# Reading a nanobody interface through its mutants

The target is a nucleotidyltransferase family protein from Alphaproteobacteria.

Target sequence: MTEAVSGRQQAHEPATLTNGRPRRHVRPSVLLERYRNEIRSIVTRHRGANPRVFGSVLRGTDTEDSDLDLLVDPGPGQRMTLFDLSAMFCEIEDLLQIPIDVQTTGGMPTRICEQIEREAQPV

Starting nanobody, numbered sequentially along the chain: QVQLQESGGGLVQAGGSLRLSCAASGNISGIHLPGWYRQAPGKEREFVAGIDGEDTKYADSVKGRFTISRDNAKNTVYLQMNSLKPEDTAVYYCAAFRGYNVRMYWGQGTQVTVSS

The predicted pose of the binder on its target:
Amino acid sequence: MTEAVSGRQQAHEPATLTNGRPRRHVRPSVLLERYRNEIRSIVTRHRGANPRVFGSVLRGTDTEDSDLDLLVDPGPGQRMTLFDLSAMFCEIEDLLQIPIDVQTTGGMPTRICEQIEREAQPV
Amino acid sequence: QVQLQESGGGLVQAGGSLRLSCAASGNISGIHLPGWYRQAPGKEREFVAGIDGEDTKYADSVKGRFTISRDNAKNTVYLQMNSLKPEDTAVYYCAAFRGYNVRMYWGQGTQVTVSS
């Protein structure tokens, strides 16, 4: 019978957001342009800095079914905890009503960090 | 590729207690279990409790009644809920991140219902 409780559904990108509502079908680039100040405020509130985009939004290939890919640094002299990252994720998802992916440079190997820095654009 | 399983929910009378568990399985390399969220009928999801190393945080509405803990050997996070109130009725979700290339993972939830 059922693999319904299997982790595939739990780990899969669902049609609904963490808050239980269906996602919007709006290009992430449109939402970014409208809400960039709010995104910056959320990032700063949770001890982050320098939010940047990469992926399909950066390349101009995003569609209404795309995720928003964000990269953040720890704030100056600060350490972002897992609380900060989870709150940041949930608040940005709630704001935009589309799936998002948040990556942090804290603890990231220098080589990988430099590669991402070359390609990412400021929010 | 990673599976989060919440358990321990159920029906309980006001003033009672429940203990929720969230276990991670599958590809758990680099997985962190920072905590619990809940969503009541007709309301938005809210943070409940989180743990990062020895640091803990709680929503104001649960401070003094709920305790979060972690068993690293079992990749499991627990939420002990005491002095339960009808307003604690919700689906409770656990959340996880993977390393610095964090993509947020969450489970299917476990229902907690507190009758008066």

Every structure and binding effect here is a computed prediction, and none is a measurement.

## The CDR loops and the target's helix

Problem: The binder's D52 forms a salt bridge with target R79, hydrogen-bonds to the L82 backbone and packs against L82 and F83. Binder T56 grazes target F83, binder R103 pairs with target D101, and binder Y105 has no steady partner. Is complex formation favoured or disfavoured by D52S, T56V, R103S and Y105R together?

Solution: Disfavoured, by prediction, so the starting design remains the current lead. No reliable pose emerges. Serine cannot replace either salt bridge, which may explain the loss.

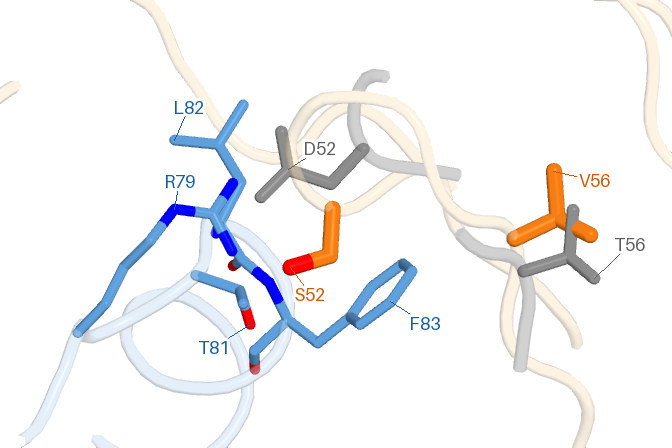
D52S and T56V near target R79, L82 and F83, with the mutant laid onto the earlier pose (old side chains gray, new ones orange, target residues blue). Each close-up shows one of several predicted models, with close polar atoms joined by dashes; the text goes by what most predictions agree on, which may be fewer bonds.

Problem: Consider P34R, T56I, Y100P and M104Q. On the target, P34 touches L82, T56 grazes F83, and M104 contacts S86 and F89. Y100 lies against T104 and G107 to P109, with a backbone hydrogen bond to T104. Should this mutant bind worse than the current lead?

Solution: No, it is predicted to bind better, and all four substitutions carry forward. R34 and I56 have no steady partners, P100 keeps only target G107, and Q104 keeps target F89. The pose shifts, bringing binder L33 onto target L82 and F83, and binder F47 onto F83. That hydrophobic burial may outweigh the lost contacts.

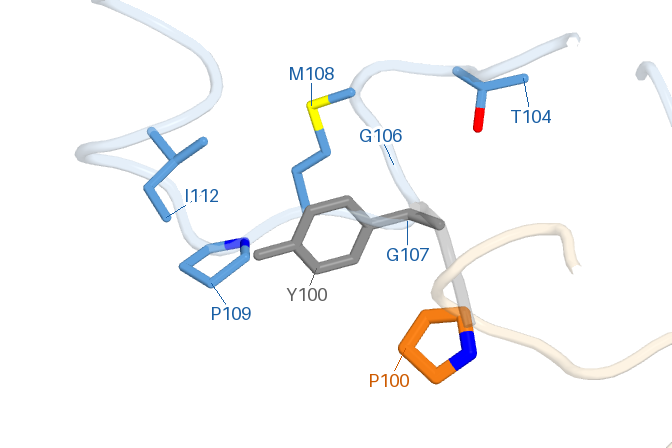
Y100P beside target T104, G107, M108 and P109.

Problem: Binder L33 now rests on target L82 and F83, and binder F97 on target S86. Suppose L33F and F97L are introduced. What happens to binding?

Solution: It is expected to improve, and this mutant becomes the current lead. F33 adds target S86, while L97 reaches target L82, L85 and S86. The pose shifts again, letting binder Y37 hydrogen-bond to the target backbone at S86 and A87. Swapping ring and leucine plausibly fits this helix more snugly.

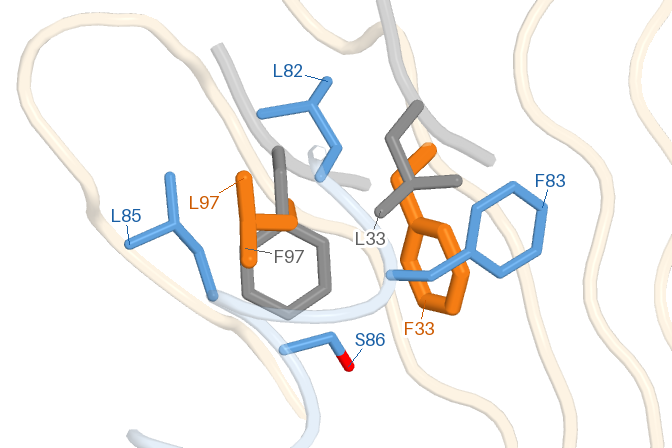
L33F and F97L with target L82, F83, L85 and S86.

Problem: Binder K57 lies against target F83. Binder Q104 now hydrogen-bonds to the side chain and backbone of target S86 and touches F89. Is K57T with Q104L affinity-enhancing, affinity-reducing or affinity-neutral?

Solution: Strongly affinity-reducing in the prediction, with no dependable pose. Leucine cannot make glutamine's side-chain hydrogen bonds, and threonine may be too short to cover target F83.

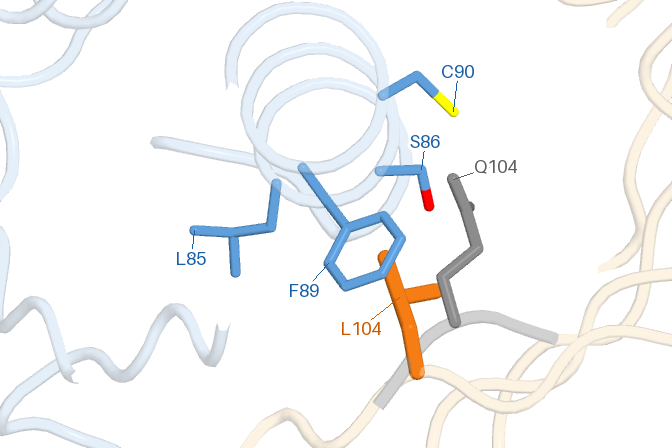
Q104L near target L85, S86, F89 and C90.

Problem: Binder L97 touches target L82, L85 and S86, while binder R103 pairs with target D101. Will L97G and R103L let the binder engage more strongly?

Solution: No, predicted binding is far weaker and the pose is uncertain. Removing a packing side chain and a salt bridge at once is the likely cause.

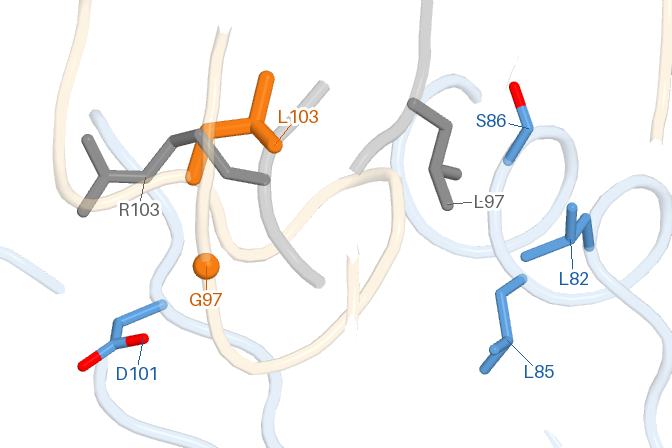
L97G and R103L with target L82, L85, S86 and D101.

Problem: Binder D52 sits against target L82 and F83, and binder Q104 contacts target S86 and F89. Is D52W with Q104Y a neutral change?

Solution: No, it is computed to be highly detrimental, leaving no trustworthy pose. Two large rings may crowd the helix and disrupt the hydrogen bonds to target S86.

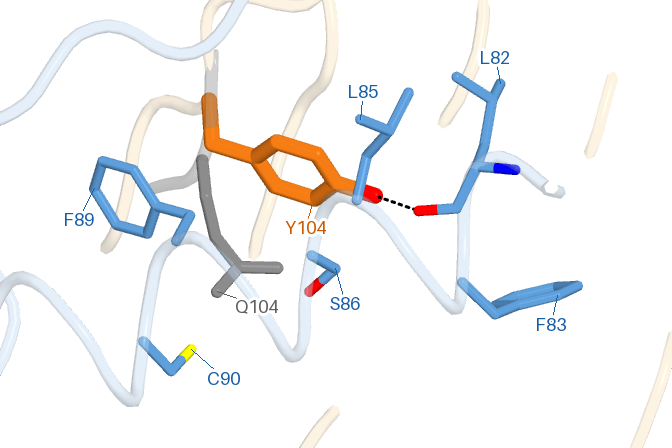
Q104Y near target L85, S86, F89 and C90.

## The rim of the interface

Problem: Binder K57 contacts target F83, while binder N101 only brushes target V102, Q103 and M108. Do K57E and N101R favour or disfavour the complex?

Solution: The prediction strongly disfavours it and offers no convincing pose. Glutamate may suit the face of an aromatic ring less well than lysine does, or arginine may not fit at 101.

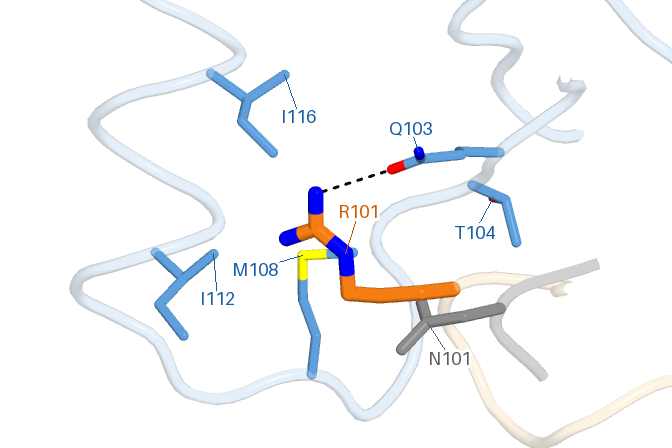
N101R near target Q103, T104 and M108.

Problem: Binder I51 grazes target F83, and binder L97 meets target L82, L85 and S86. Should the I51M, L97I mutant bind worse than the current lead?

Solution: Yes, it is modelled as worse. M51 still only grazes target F83, and I97 loses target L85. The pose shifts, gaining framework contacts but breaking binder Q104's hydrogen bonds to target S86 and binder Y37's bond to that residue's backbone. Isoleucine's branching near the backbone may unsettle the fit.

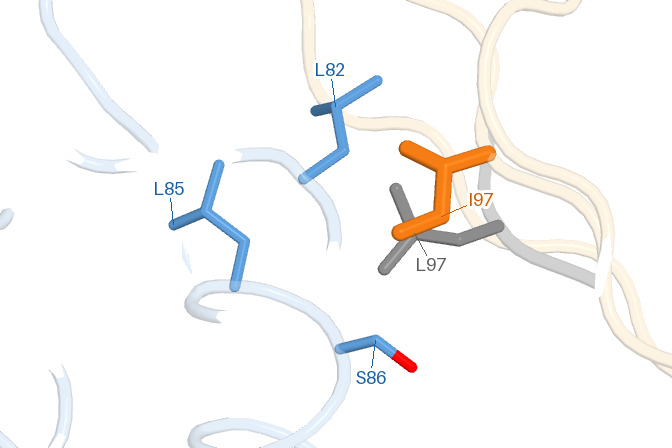
L97I with target L82, L85 and S86.

Problem: Binder D52 rests on target L82 and F83, and binder P100 now just brushes target T104. What would D52N and P100H do to binding?

Solution: They are predicted to weaken it greatly. The nanobody docks differently, with N52 on target G107 and H100 hydrogen-bonding to target D67 and touching D101. These contacts apparently fail to replace the earlier fit.

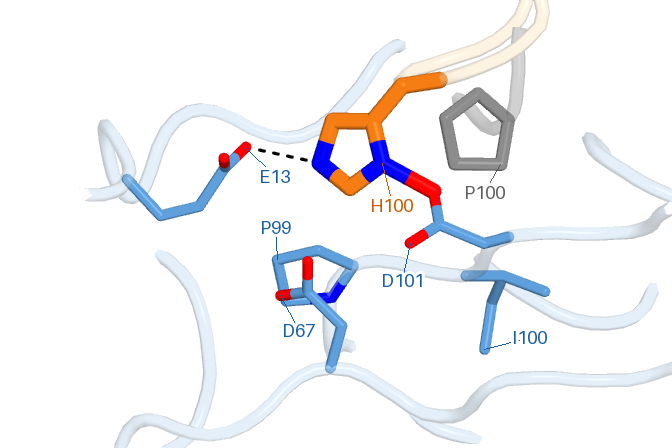
P100H near target D67 and D101, with the old binder laid onto the new pose.

## Around the target's L82 and F83

Problem: Binder H32 touches target L82, which binder G99 hardly reaches. How would you categorise H32K with G99Y: enhancing, reducing or neutral for affinity?

Solution: It is predicted to be affinity-enhancing and becomes the current lead. K32 keeps target L82, while Y99 spans target L82, L85 and G107. The ring may cover surface that glycine leaves bare, though neither substitution is tested alone.

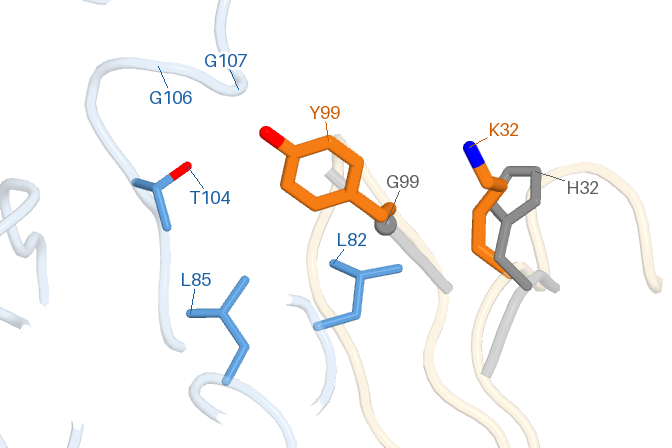
G99Y and H32K with target L82, L85 and G107.

Problem: Binder D55 lies against target F83, which binder I51 and I56 graze. Binder Y99 covers target L82, L85 and G107. Will I51T, D55Y, I56L and Y99I strengthen engagement?

Solution: No, predicted binding is about the same, so the current lead stays. T51, Y55 and L56 only skim target F83, and I99 keeps just target L82. Binder K32 and L97 also lose packing, but a new backbone hydrogen bond between binder V102 and target V102 may compensate.

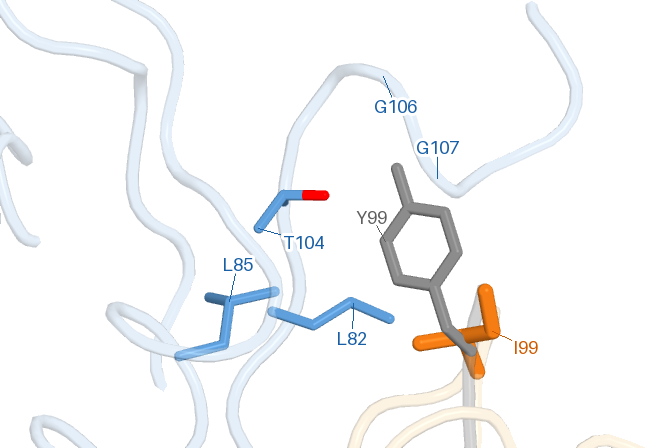
Y99I near target L82, L85 and G107.

Problem: Binder K32 contacts target L82, and binder V102 meets the target's own V102. Is K32F with V102F neutral for binding?

Solution: No, the computed effect is severely detrimental, with no settled pose. A ring at 102 may be too bulky beside the target's strand, though F32 could also be responsible.

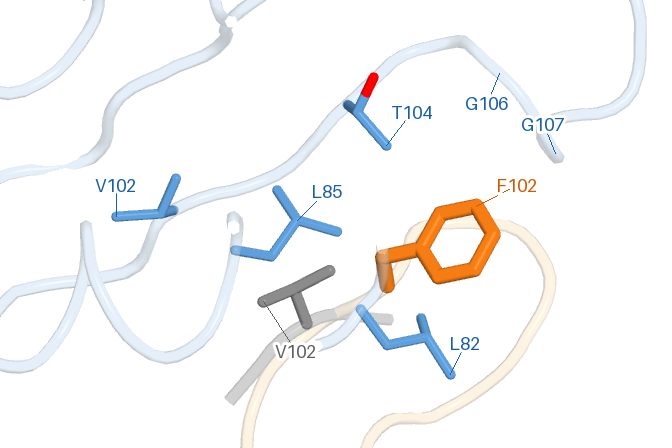
V102F near target L85, V102 and T104.

Problem: Binder D55 and K57 both rest on target F83. Is complex formation favoured or disfavoured by D55I and K57R?

Solution: Neither; it is predicted to be about unchanged, and the current lead stays. Both new residues keep target F83, although R57 nears the like charge of target R47 and binder Y99 loses target G107. Arginine probably preserves lysine's long, positive character.

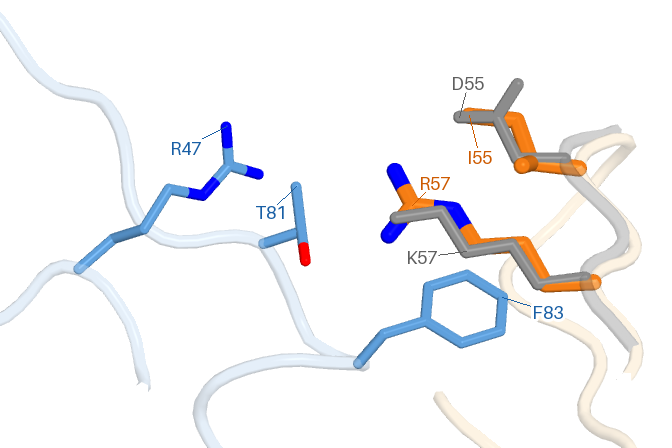
D55I and K57R near target R47 and F83.

## The helix face and the neighbouring strand

Problem: Binder F33 packs against target L82, F83 and S86, and binder L97 against target L85 and S86. Should F33Y with L97E bind worse than the current lead?

Solution: Yes, far worse by prediction, and no credible pose is found. Burying a hydroxyl and a charge against this largely nonpolar patch is probably costly.

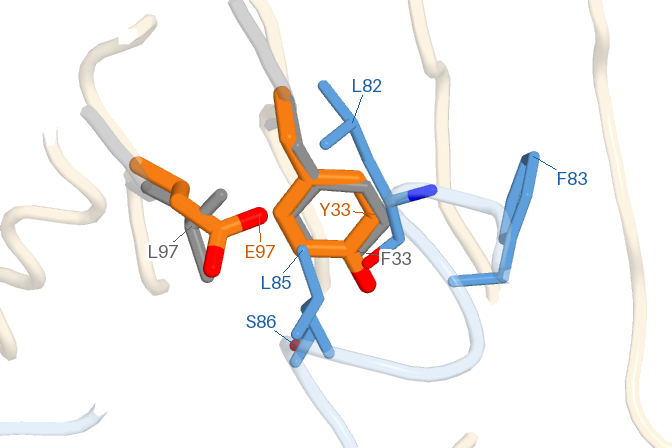
F33Y and L97E near target L82, F83, L85 and S86, with the mutant laid onto the earlier pose.

Problem: Take F33G, G50P, Y99R and V102I. On the target, F33 covers L82, F83 and S86, G50 grazes F83, Y99 reaches L82, L85 and G107, and V102 meets its namesake. What happens to binding?

Solution: It is expected to weaken sharply, and the pose is unresolved. Losing two packing rings could explain this, as could proline distorting a binder strand.

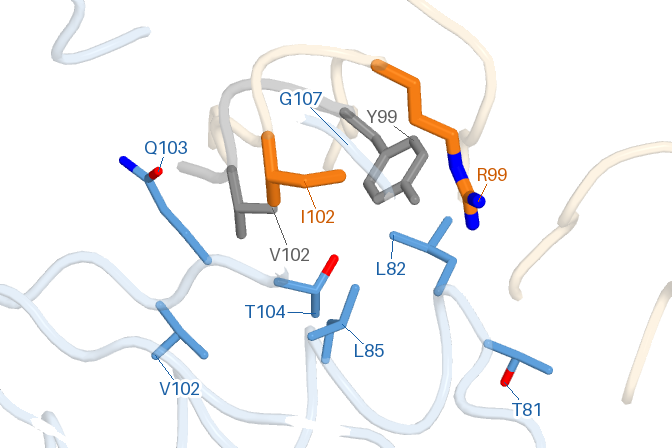
V102I and Y99R near target L82, L85, V102 and G107.

Problem: Binder G50 skims target F83, and binder L97 contacts target L85 and S86. Is G50L with L97F affinity-enhancing, affinity-reducing or affinity-neutral?

Solution: Heavily affinity-reducing, as modelled, with no reliable pose. The starting design accommodates F97, so any crowding may come from L50 or from rings added since, such as the binder's F33.

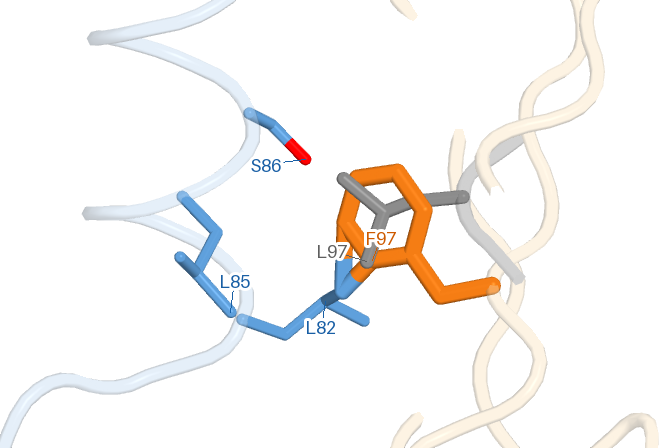
L97F with target L82, L85 and S86.

Problem: Binder K57 touches target F83, and binder V102 touches target V102. Will K57F and V102Y make the binder engage more strongly?

Solution: No, it is predicted to engage far less strongly, without a dependable pose. Every mutant enlarging position 102 fares badly, hinting at limited room, but each carries other substitutions too.

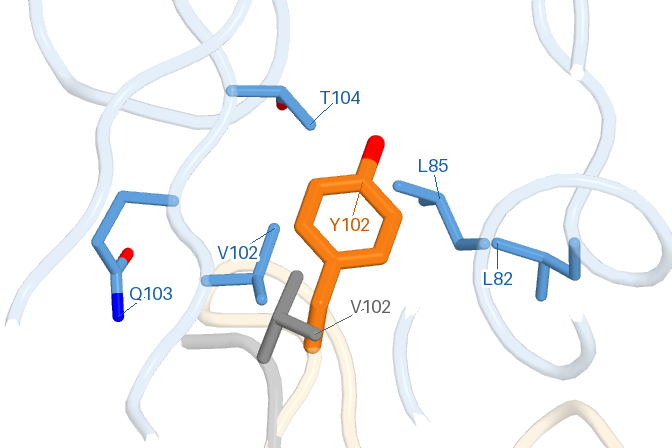
V102Y near target L85, V102 and T104, with the mutant laid onto the earlier pose.

## What this target wants

The best design carries H32K, L33F, P34R, T56I, F97L, G99Y, Y100P and M104Q. Its predicted binding is far better than the starting design's, and its modelled interface is confident.

Final sequence: QVQLQESGGGLVQAGGSLRLSCAASGNISGIKFRGWYRQAPGKEREFVAGIDGEDIKYADSVKGRFTISRDNAKNTVYLQMNSLKPEDTAVYYCAALRYPNVRQYWGQGTQVTVSS

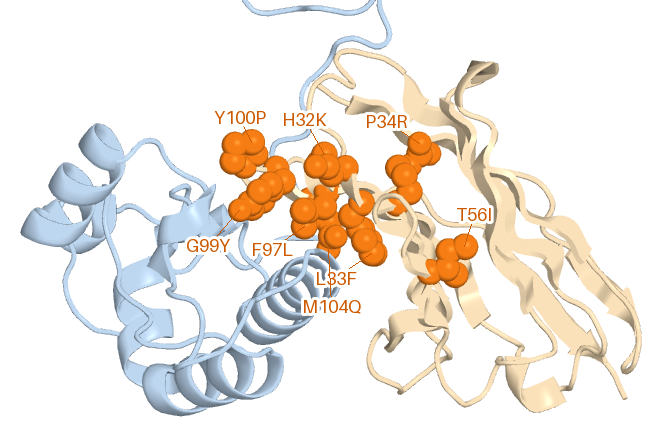
The final complex, with the target pale blue, the binder pale orange and side chains that differ from the start shown as orange spheres.

The predictions favour close nonpolar packing on the target's L82, F83 and L85. On the binder, that means phenylalanine at 33, leucine at 97 and tyrosine at 99, supported by F47, although isoleucine at 99 is tolerated in one combination. Binder Y37 and Q104 supply hydrogen bonds around target S86, and binder R45 pairs with target E93 and D94.

They also favour keeping the binder's D52, V102 and R103, with a long, positive side chain at 57. Positions 55 and 56 appear more forgiving. The changes to avoid are stripping side chains from 33 or 97 or making them polar, adding bulk at 50, 52 or 102, and replacing Q104 with leucine or tyrosine. Because substitutions always come in groups, each of these preferences is an inference.